User: The target is a peptidase inhibitor family I36 protein from Microbacteriaceae.

Target sequence: MTITRRITALTAIAVGALSLFPISTAQAAEPTPSCWYNVDNDTMGCFDASLDPHEQIERATGTQLVAVPTGAQSRSAATAAASAATYLLATGWDATGRTGASVSYFTTNPAICTGLIHSFPNLGTWSNRFESFEAYNGCEGYLFDGVNYGGTEFGPLTVSNNLGTFSNRAESMSIEG

Starting minibinder: MIELKISEKEQEEIAPLYKKFLREKYPEIKGFTARFLPKNDEILVVKFAKGFEEKYEKIFLEFLEELEK

Predicted starting complex, target first:
Amino acid sequence: MTITRRITALTAIAVGALSLFPISTAQAAEPTPSCWYNVDNDTMGCFDASLDPHEQIERATGTQLVAVPTGAQSRSAATAAASAATYLLATGWDATGRTGASVSYFTTNPAICTGLIHSFPNLGTWSNRFESFEAYNGCEGYLFDGVNYGGTEFGPLTVSNNLGTFSNRAESMSIEG
Amino acid sequence: MIELKISEKEQEEIAPLYKKFLREKYPEIKGFTARFLPKNDEILVVKFAKGFEEKYEKIFLEFLEELEK
């Protein structure tokens, strides 16, 4: 491939900022919602963080959520693929200890992470927010402090109650088997 | 794994092209097969899903041959 490209440096605009908001009143922070992310179609639904994400995913999909932590999967619990099911891949939390607002990634693909890499080139509203993490159903996570898997790679992660020096740094991620 | 010497622009374009190739030629693979890791502005590292490296590398090489047409 020989596409030479450049484009474009965005010119920094030296601007008289048109800030119409002189003084913000010191408002208590709005409650940060939790979300689910359906990797099959790249959709996200958000809900009050006091609600149980597993229940919210089951409501959204109409199916039972299979959420076996990857660290526990060798117990040979036969997770029979009964009817169509939903499989949790990973959850990232905005606080340590796997507490607080979270985003939970799921698939309905019964391969889950076998032979697949679920890629998130930009964590969007969850960028720079993960402080704890857990992977499920045989998956592992890799976090990157740049978008498009740039910067420092941190992983593999099966569970972490405190991402330590990587807390609040993830901007992209992959979830894989 | 495979290292590709390609420009930064080509690095941005290759994943969508590979995804299209997989949908058309390998529809039984219902998902993505690789991580595309920028090493620098000139080099992209492609790592394949664990346990499927030989299979997916052959498929990716087929994609590269088609891309050169």
């Amino acid at each position: 491939m020989t596409i030479t490209r450049r484009i474009t440096a965005l010119t920094a605009i030296a601007v008289g900022a048109l800030s119409l908001f002189p003084i913000s009143t010191a408002q208590a922070a709005e409650p940060t919602p939790s979300c689910w992310y359906n990797v099959d179609n790249d959709t996200m639904g958000c809900f009050d963080a006091s609600l149980d994400p597993h229940e919210q995913i089951e409501r959204a999909t109409g199916t039972q959520l299979v959420a076996v932590p990857t660290g526990a999967q060798s117990r040979s619990a036969a997770t029979a693929a009964a009817s169509a099911a939903t499989y949790l891949l990973a959850t990232g939390w905005d606080a340590t200890g796997r507490t607080g607002a979270s985003v939970s990634y799921f698939t309905t693909n019964p391969a889950i992470c076998t032979g697949l890499i679920h890629s998130f080139p930009n964590l969007g509203t969850w960028s720079n927010r993960f402080e704890s993490f857990e992977a499920y159903n045989g998956c592992e996570g890799y976090l990157f402090d740049g978008v498009n898997y740039g910067g420092t790679e941190f992983g593999p992660l099966t569970v972490s109650n405190n991402l330590g020096t990587f807390s609040n740094r993830a901007e992209s991620m992959s979830i894989e088997g | 794994m495979i290292e590709l010497k390609i420009s930064e622009k080509e690095q941005e374009e290759i994943a969508p092209l590979y995804k299209k190739f997989l949908r058309e030629k390998y529809p039984e693979i219902k998902g993505f097969t690789a991580r595309f890791l920028p090493k620098n502005d000139e080099i992209l590292v492609v790592k394949f899903a664990k346990g499927f490296e030989e299979k997916y590398e052959k498929i990716f090489l087929e994609f590269l041959e088609e891309l050169e047409k």

All structures and binding changes here are computed, not measured in a laboratory.

If the first trial changes binder Arg35 to Lys, would predicted binding suffer?

Expert: No, predicted binding improves. On the binder's second strand, Arg35 lies against target Ile117, Tyr142, Ser174 and Glu176, forming salt bridges with Glu153 and Glu176. Lysine keeps those bridges and the Ile117 and Glu176 packing as the pose shifts. A slimmer positive group may suit this acidic patch. This variant becomes the incumbent.

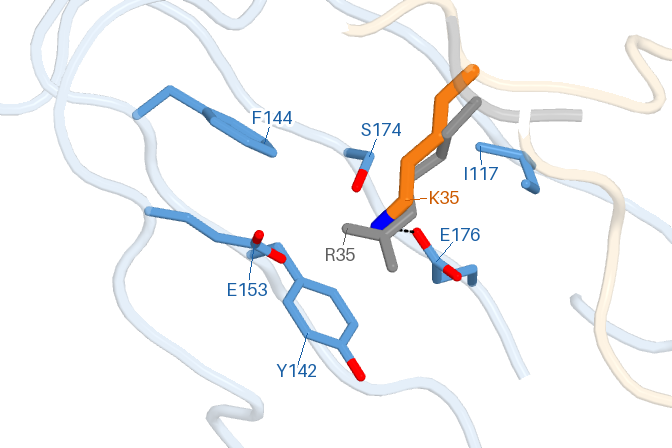
Arg35 to Lys near target Ile117, Glu153 and Glu176, with the old side chain gray, the new one orange and target residues blue. The close-ups each come from a single predicted structure, whose polar contacts are dashed; the text follows the consensus of the predictions, so the two can differ.

User: Is the variant with Pro38 to Thr plus Tyr56 to Gln expected to bind less well than the incumbent?

Expert: Yes, weaker binding is predicted. Pro38, on the second strand, rests on target Tyr149, whereas threonine only grazes Asn148. In the second helix, glutamine keeps Tyr56's hydrogen bond to the backbone of target Gly115 but loses the packing there. The binder shifts, and either replacement could be responsible.

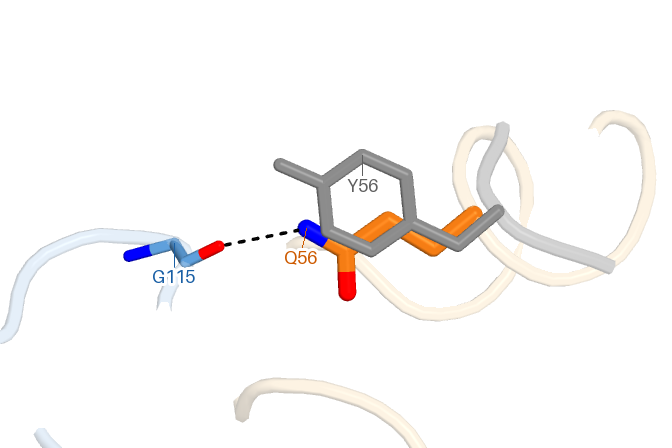
Tyr56 to Gln beside target Gly115.

User: Is a Lys30 to Asp variant predicted to out-bind the incumbent?

Expert: No, the prediction is about a tie. Both loop residues form a backbone hydrogen bond with target Asn109, which may explain why reversing the charge matters little despite a shifted pose. Lys30 stays.

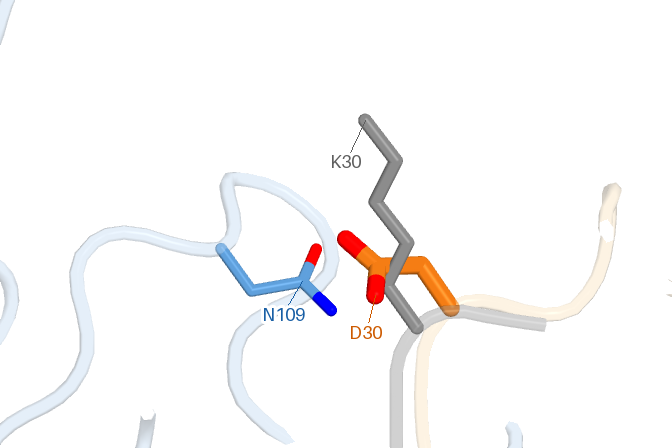
Lys30 to Asp beside target Asn109.

User: How would you characterise the impact of Tyr56 to Met?

Expert: The modelled bound state is greatly destabilised. Methionine lacks tyrosine's ring and hydroxyl, and loses both the packing and the hydrogen bond at target Gly115. The binder moves, parting its Lys35 from target Glu153 and its Ala49 from target Ile117.

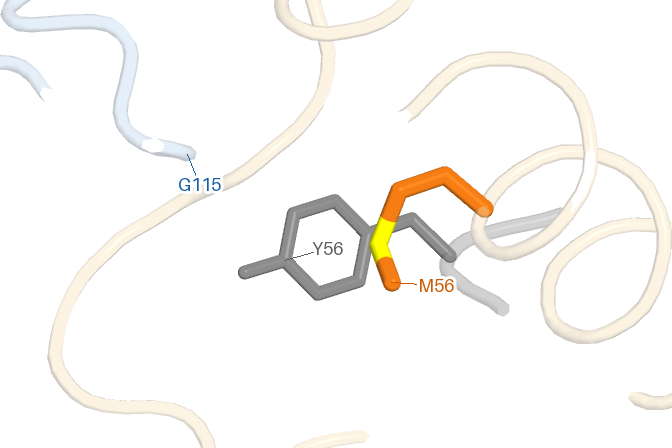
Tyr56 to Met with target Gly115.

User: Predict the outcome of Phe52 to His.

Expert: Complex formation is predicted to be disfavoured. The binder's loop residue Phe52 covers target Thr114 and Gly115, while histidine reaches only Gly115. Glycine leaves the backbone exposed, and a larger, less polar ring probably covers it better.

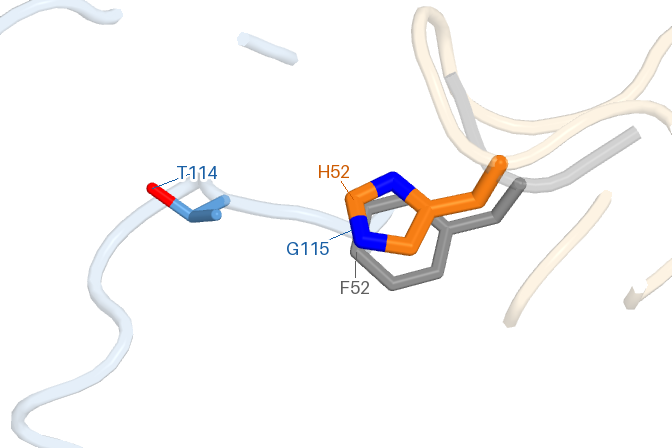
Phe52 to His near target Thr114 and Gly115.

User: Is the effect of Phe52 to Thr on predicted affinity positive, negative or null?

Expert: Strongly negative, by prediction. Threonine also retains only target Gly115. The pose changes, Tyr56 loses its hold on that glycine, and Lys35 leaves target Glu153. A new salt bridge from binder Lys50 to target Glu140 apparently cannot compensate.

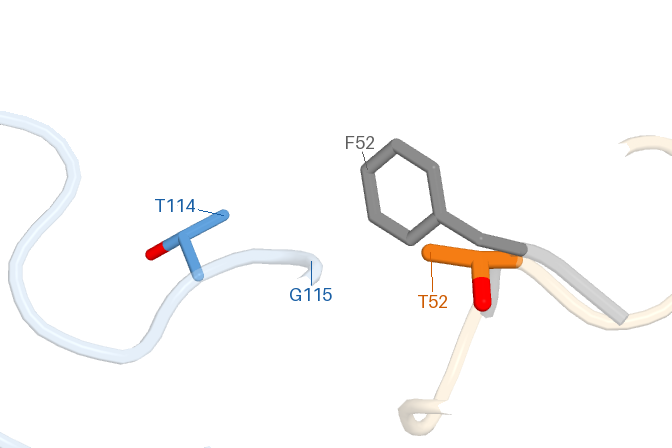
Phe52 to Thr near target Thr114 and Gly115.

User: Would changing Pro38 to Tyr hurt modelled binding?

Expert: Yes, predicted binding suffers badly. Proline's contact with target Tyr149 gives way to tyrosine packing on Asn148 in a shifted pose. Although binder Lys35 gains a hydrogen bond to target Ser174, the compact proline ring seems the better fit.

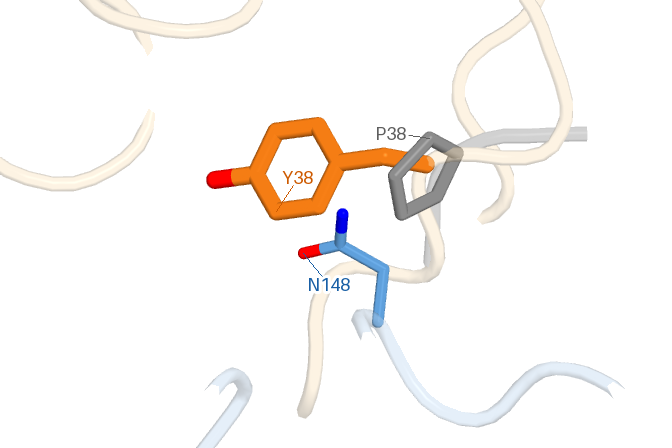
Pro38 to Tyr near target Asn148, with the old binder laid onto the new pose.

User: Is the Phe32 to Glu variant expected to bind less well than the incumbent?

Expert: No, better binding is expected. This loop position pairs backbone to backbone with target Ile117. Glutamate preserves that hydrogen bond and adds one to target Ser119, a plausible source of the gain. Glu32 joins Lys35 in the new incumbent.

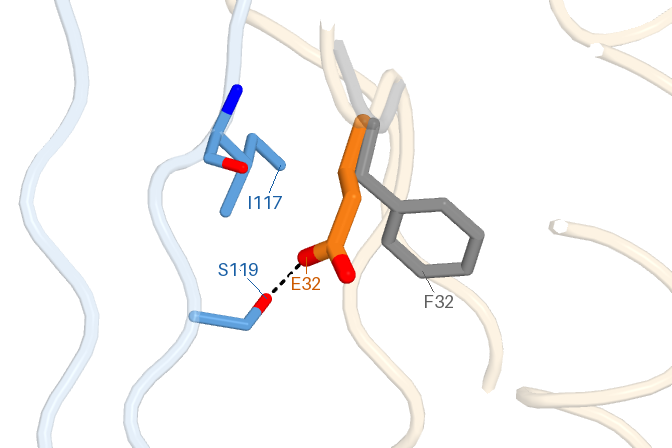
Phe32 to Glu near target Ile117 and Ser119, with the old binder laid onto the new pose.

User: Can Ile6 to Leu with Lys47 to Arg beat the incumbent?

Expert: No, they roughly tie in the prediction. Loop position 6 has no lasting target contact with either residue. On the third strand, Lys47 only brushes target Ile117, whereas arginine forms a salt bridge with Glu153. Binder Lys35 meanwhile stops packing on target Glu176, perhaps offsetting that. Neither replacement is kept.

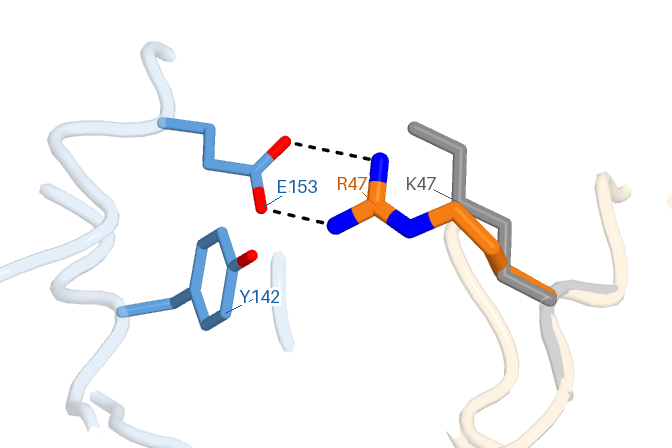
Lys47 to Arg near target Tyr142 and Glu153.

User: How do Lys30 to Asp and Glu32 to Met together affect the bound state?

Expert: It is predicted to be stabilised. The backbone hydrogen bonds to target Asn109 and Ile117 persist, while methionine gives up the bond to Ser119, so that bond is evidently dispensable. The contacts do not explain the gain. Asp30 is neutral in the earlier trial, but alongside Phe32, so neither replacement can take sole credit. Both enter the incumbent.

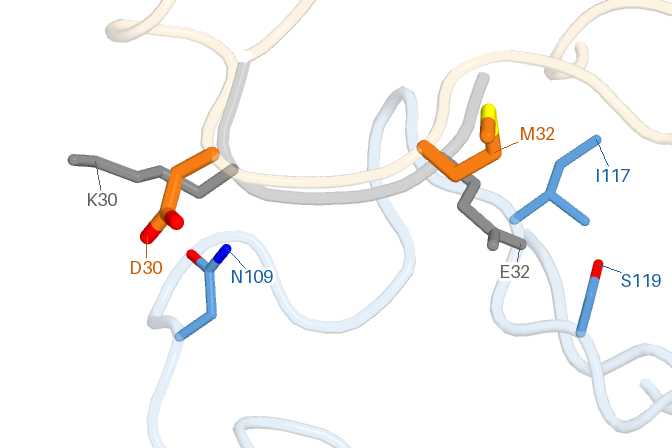
Glu32 to Met and Lys30 to Asp near target Asn109, Ile117 and Ser119.

User: Predict what Tyr56 to Lys does to complex formation.

Expert: It is predicted to be strongly disfavoured. Lysine keeps both the hydrogen bond and the packing at target Gly115, yet binder Phe52 loses Thr114 and Gly115. The tyrosine ring may help seat Phe52 in a way that a flexible chain cannot.

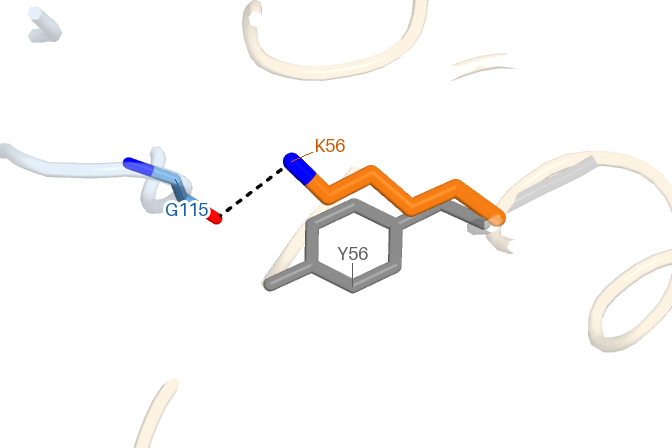
Tyr56 to Lys beside target Gly115.

User: Is the effect of Gly31 to Asp plus Phe36 to Gln positive, negative or null?

Expert: The computed effect on affinity is strongly negative. Loop residue Gly31 skims target Leu116, and aspartate loses that touch. On the strand, position 36 stays marginal to target Asn148 and Tyr149. Binder Met32 gains packing on target Leu116 and His118, but the hydrogen bonds from Asp30 to target Asn109 and Tyr56 to target Gly115 vanish. Losing glycine's flexibility or phenylalanine's bulk might distort the binder.

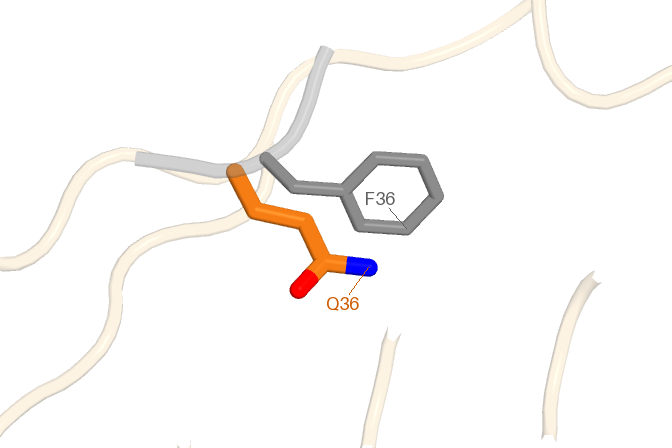
Phe36 to Gln, with no target residue close enough to be drawn.

User: If Phe52 to Ser were made, would predicted binding suffer?

Expert: Yes, it is predicted to suffer. Little serine holds neither target Thr114 nor Gly115, and the bridge from binder Lys50 to target Glu140 returns without rescuing it. The drop is smaller than with threonine, so side-chain size alone cannot explain this position.

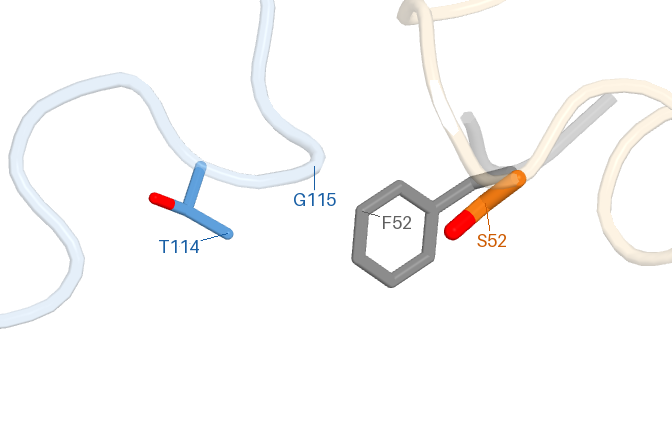
Phe52 to Ser with target Thr114 and Gly115.

User: Is the Thr33 to Trp variant expected to bind less well than the incumbent?

Expert: Yes, far poorer binding is expected. Loop residue Thr33 lightly touches target Gly115 and Ile117. The tryptophan variant cannot be placed reliably, so its contacts are unknown. There may be too little room beside the paired backbones.

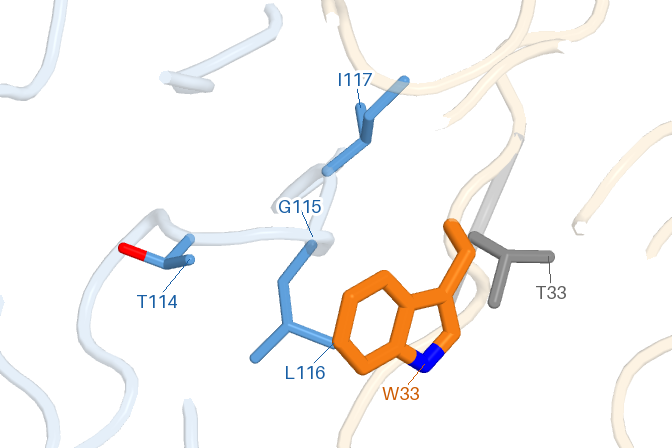
Thr33 to Trp near target Thr114 through Ile117, with the variant laid onto the earlier design's pose.

User: Is Ala34 to Ile with Lys50 to Thr predicted to out-bind the incumbent?

Expert: No, it is predicted to fall short. On the second strand, Ala34 grazes target Ile117, and isoleucine adds only a faint touch on Ser119. Loop position 50 stays marginal to target Gly177. Binder Lys35 gains a hydrogen bond to target Ser174, so the contacts leave the decline unexplained.

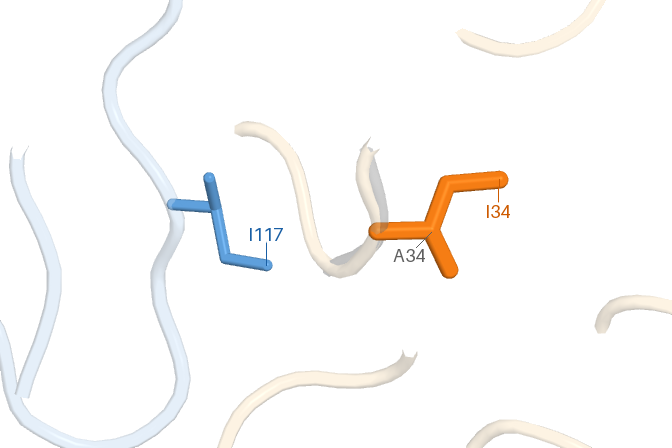
Ala34 to Ile beside target Ile117.

User: How would you characterise Ala34 to Ser combined with Phe52 to Leu?

Expert: The modelled complex is greatly destabilised. Serine makes only glancing contact with target Ile117 and Ser119, while leucine keeps Gly115 but loses Thr114. Binder Asp30 also loses target Asn109, and Pro38 loses Tyr149. This fits a preference for phenylalanine, though serine may share the blame.

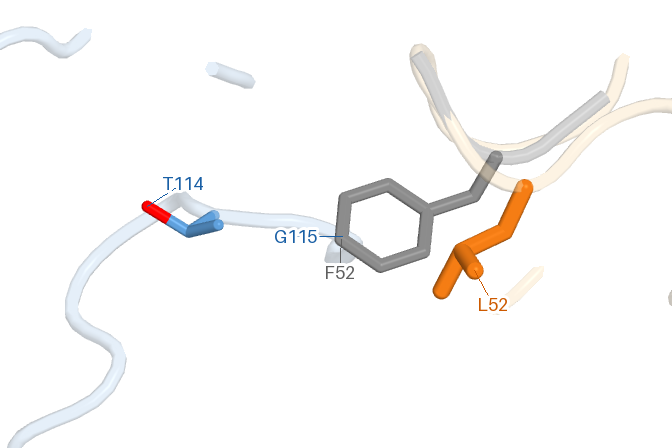
Phe52 to Leu near target Thr114 and Gly115.

User: Predict the outcome of Asp30 to Tyr with Lys50 to Ser.

Expert: Complex formation is predicted to be disfavoured. Tyrosine keeps the backbone hydrogen bond to target Asn109 and adds packing there, while serine, like lysine, hardly reaches target Gly177. The contacts offer no explanation, though both pairs that remove Lys50 fare worse.

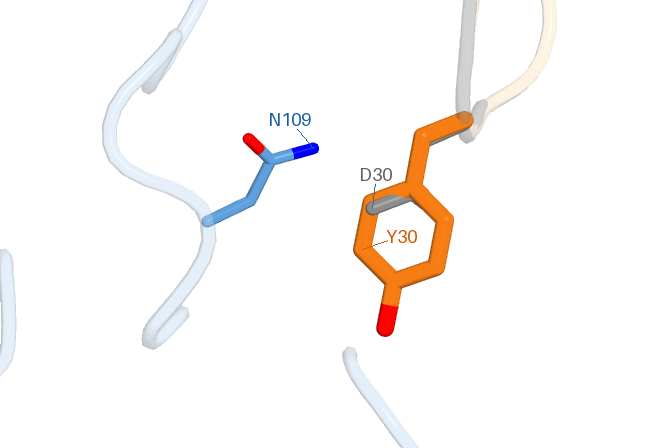
Asp30 to Tyr beside target Asn109, with the old binder laid onto the new pose.

User: Which design is best overall, and what does this target want?

Expert: The best carries Lys30 to Asp, Phe32 to Met and Arg35 to Lys. It is predicted to bind far better than the starting design, with a confidently modelled interface.

Final sequence: MIELKISEKEQEEIAPLYKKFLREKYPEIDGMTAKFLPKNDEILVVKFAKGFEEKYEKIFLEFLEELEK

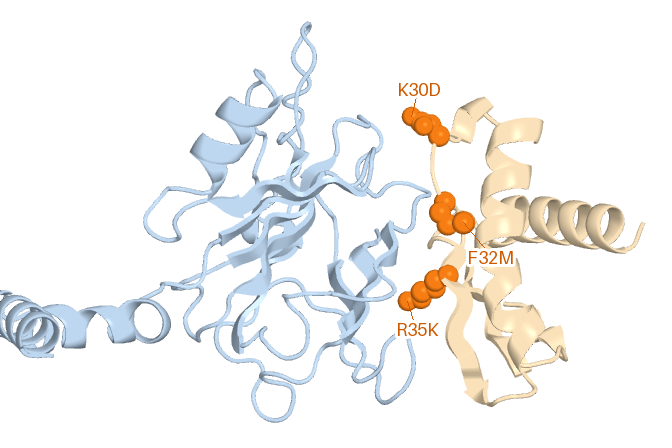
The final complex, with the target pale blue, the binder pale orange and side chains that differ from the start as orange spheres.

The predictions favour covering the target's loop from Thr114 to Ile117. Binder Phe52 lies over Thr114 and Gly115, Tyr56 packs on Gly115 and bonds to its backbone, and small Ala49 fits against Gly115, Leu116 and Ile117. Every variant replacing either aromatic residue fares worse.

Binder positions 30 and 32 supply backbone hydrogen bonds to target Asn109 and Ile117. They accept varied side chains, with aspartate and methionine the best pairing tried. Position 35 favours lysine over arginine, packing on target Ile117 and forming a salt bridge with Glu176. Further along, binder Leu37, never varied, offers a hydrophobic side chain to target Phe144 and Tyr149, and compact Pro38 rests on Tyr149.

The predictions argue against bulky aromatics at binder positions 33 and 38 and, less certainly because they changed only in pairs, against replacing Gly31, Ala34, Phe36 or Lys50. They also discourage trading the existing fit for an extra salt bridge or hydrogen bond.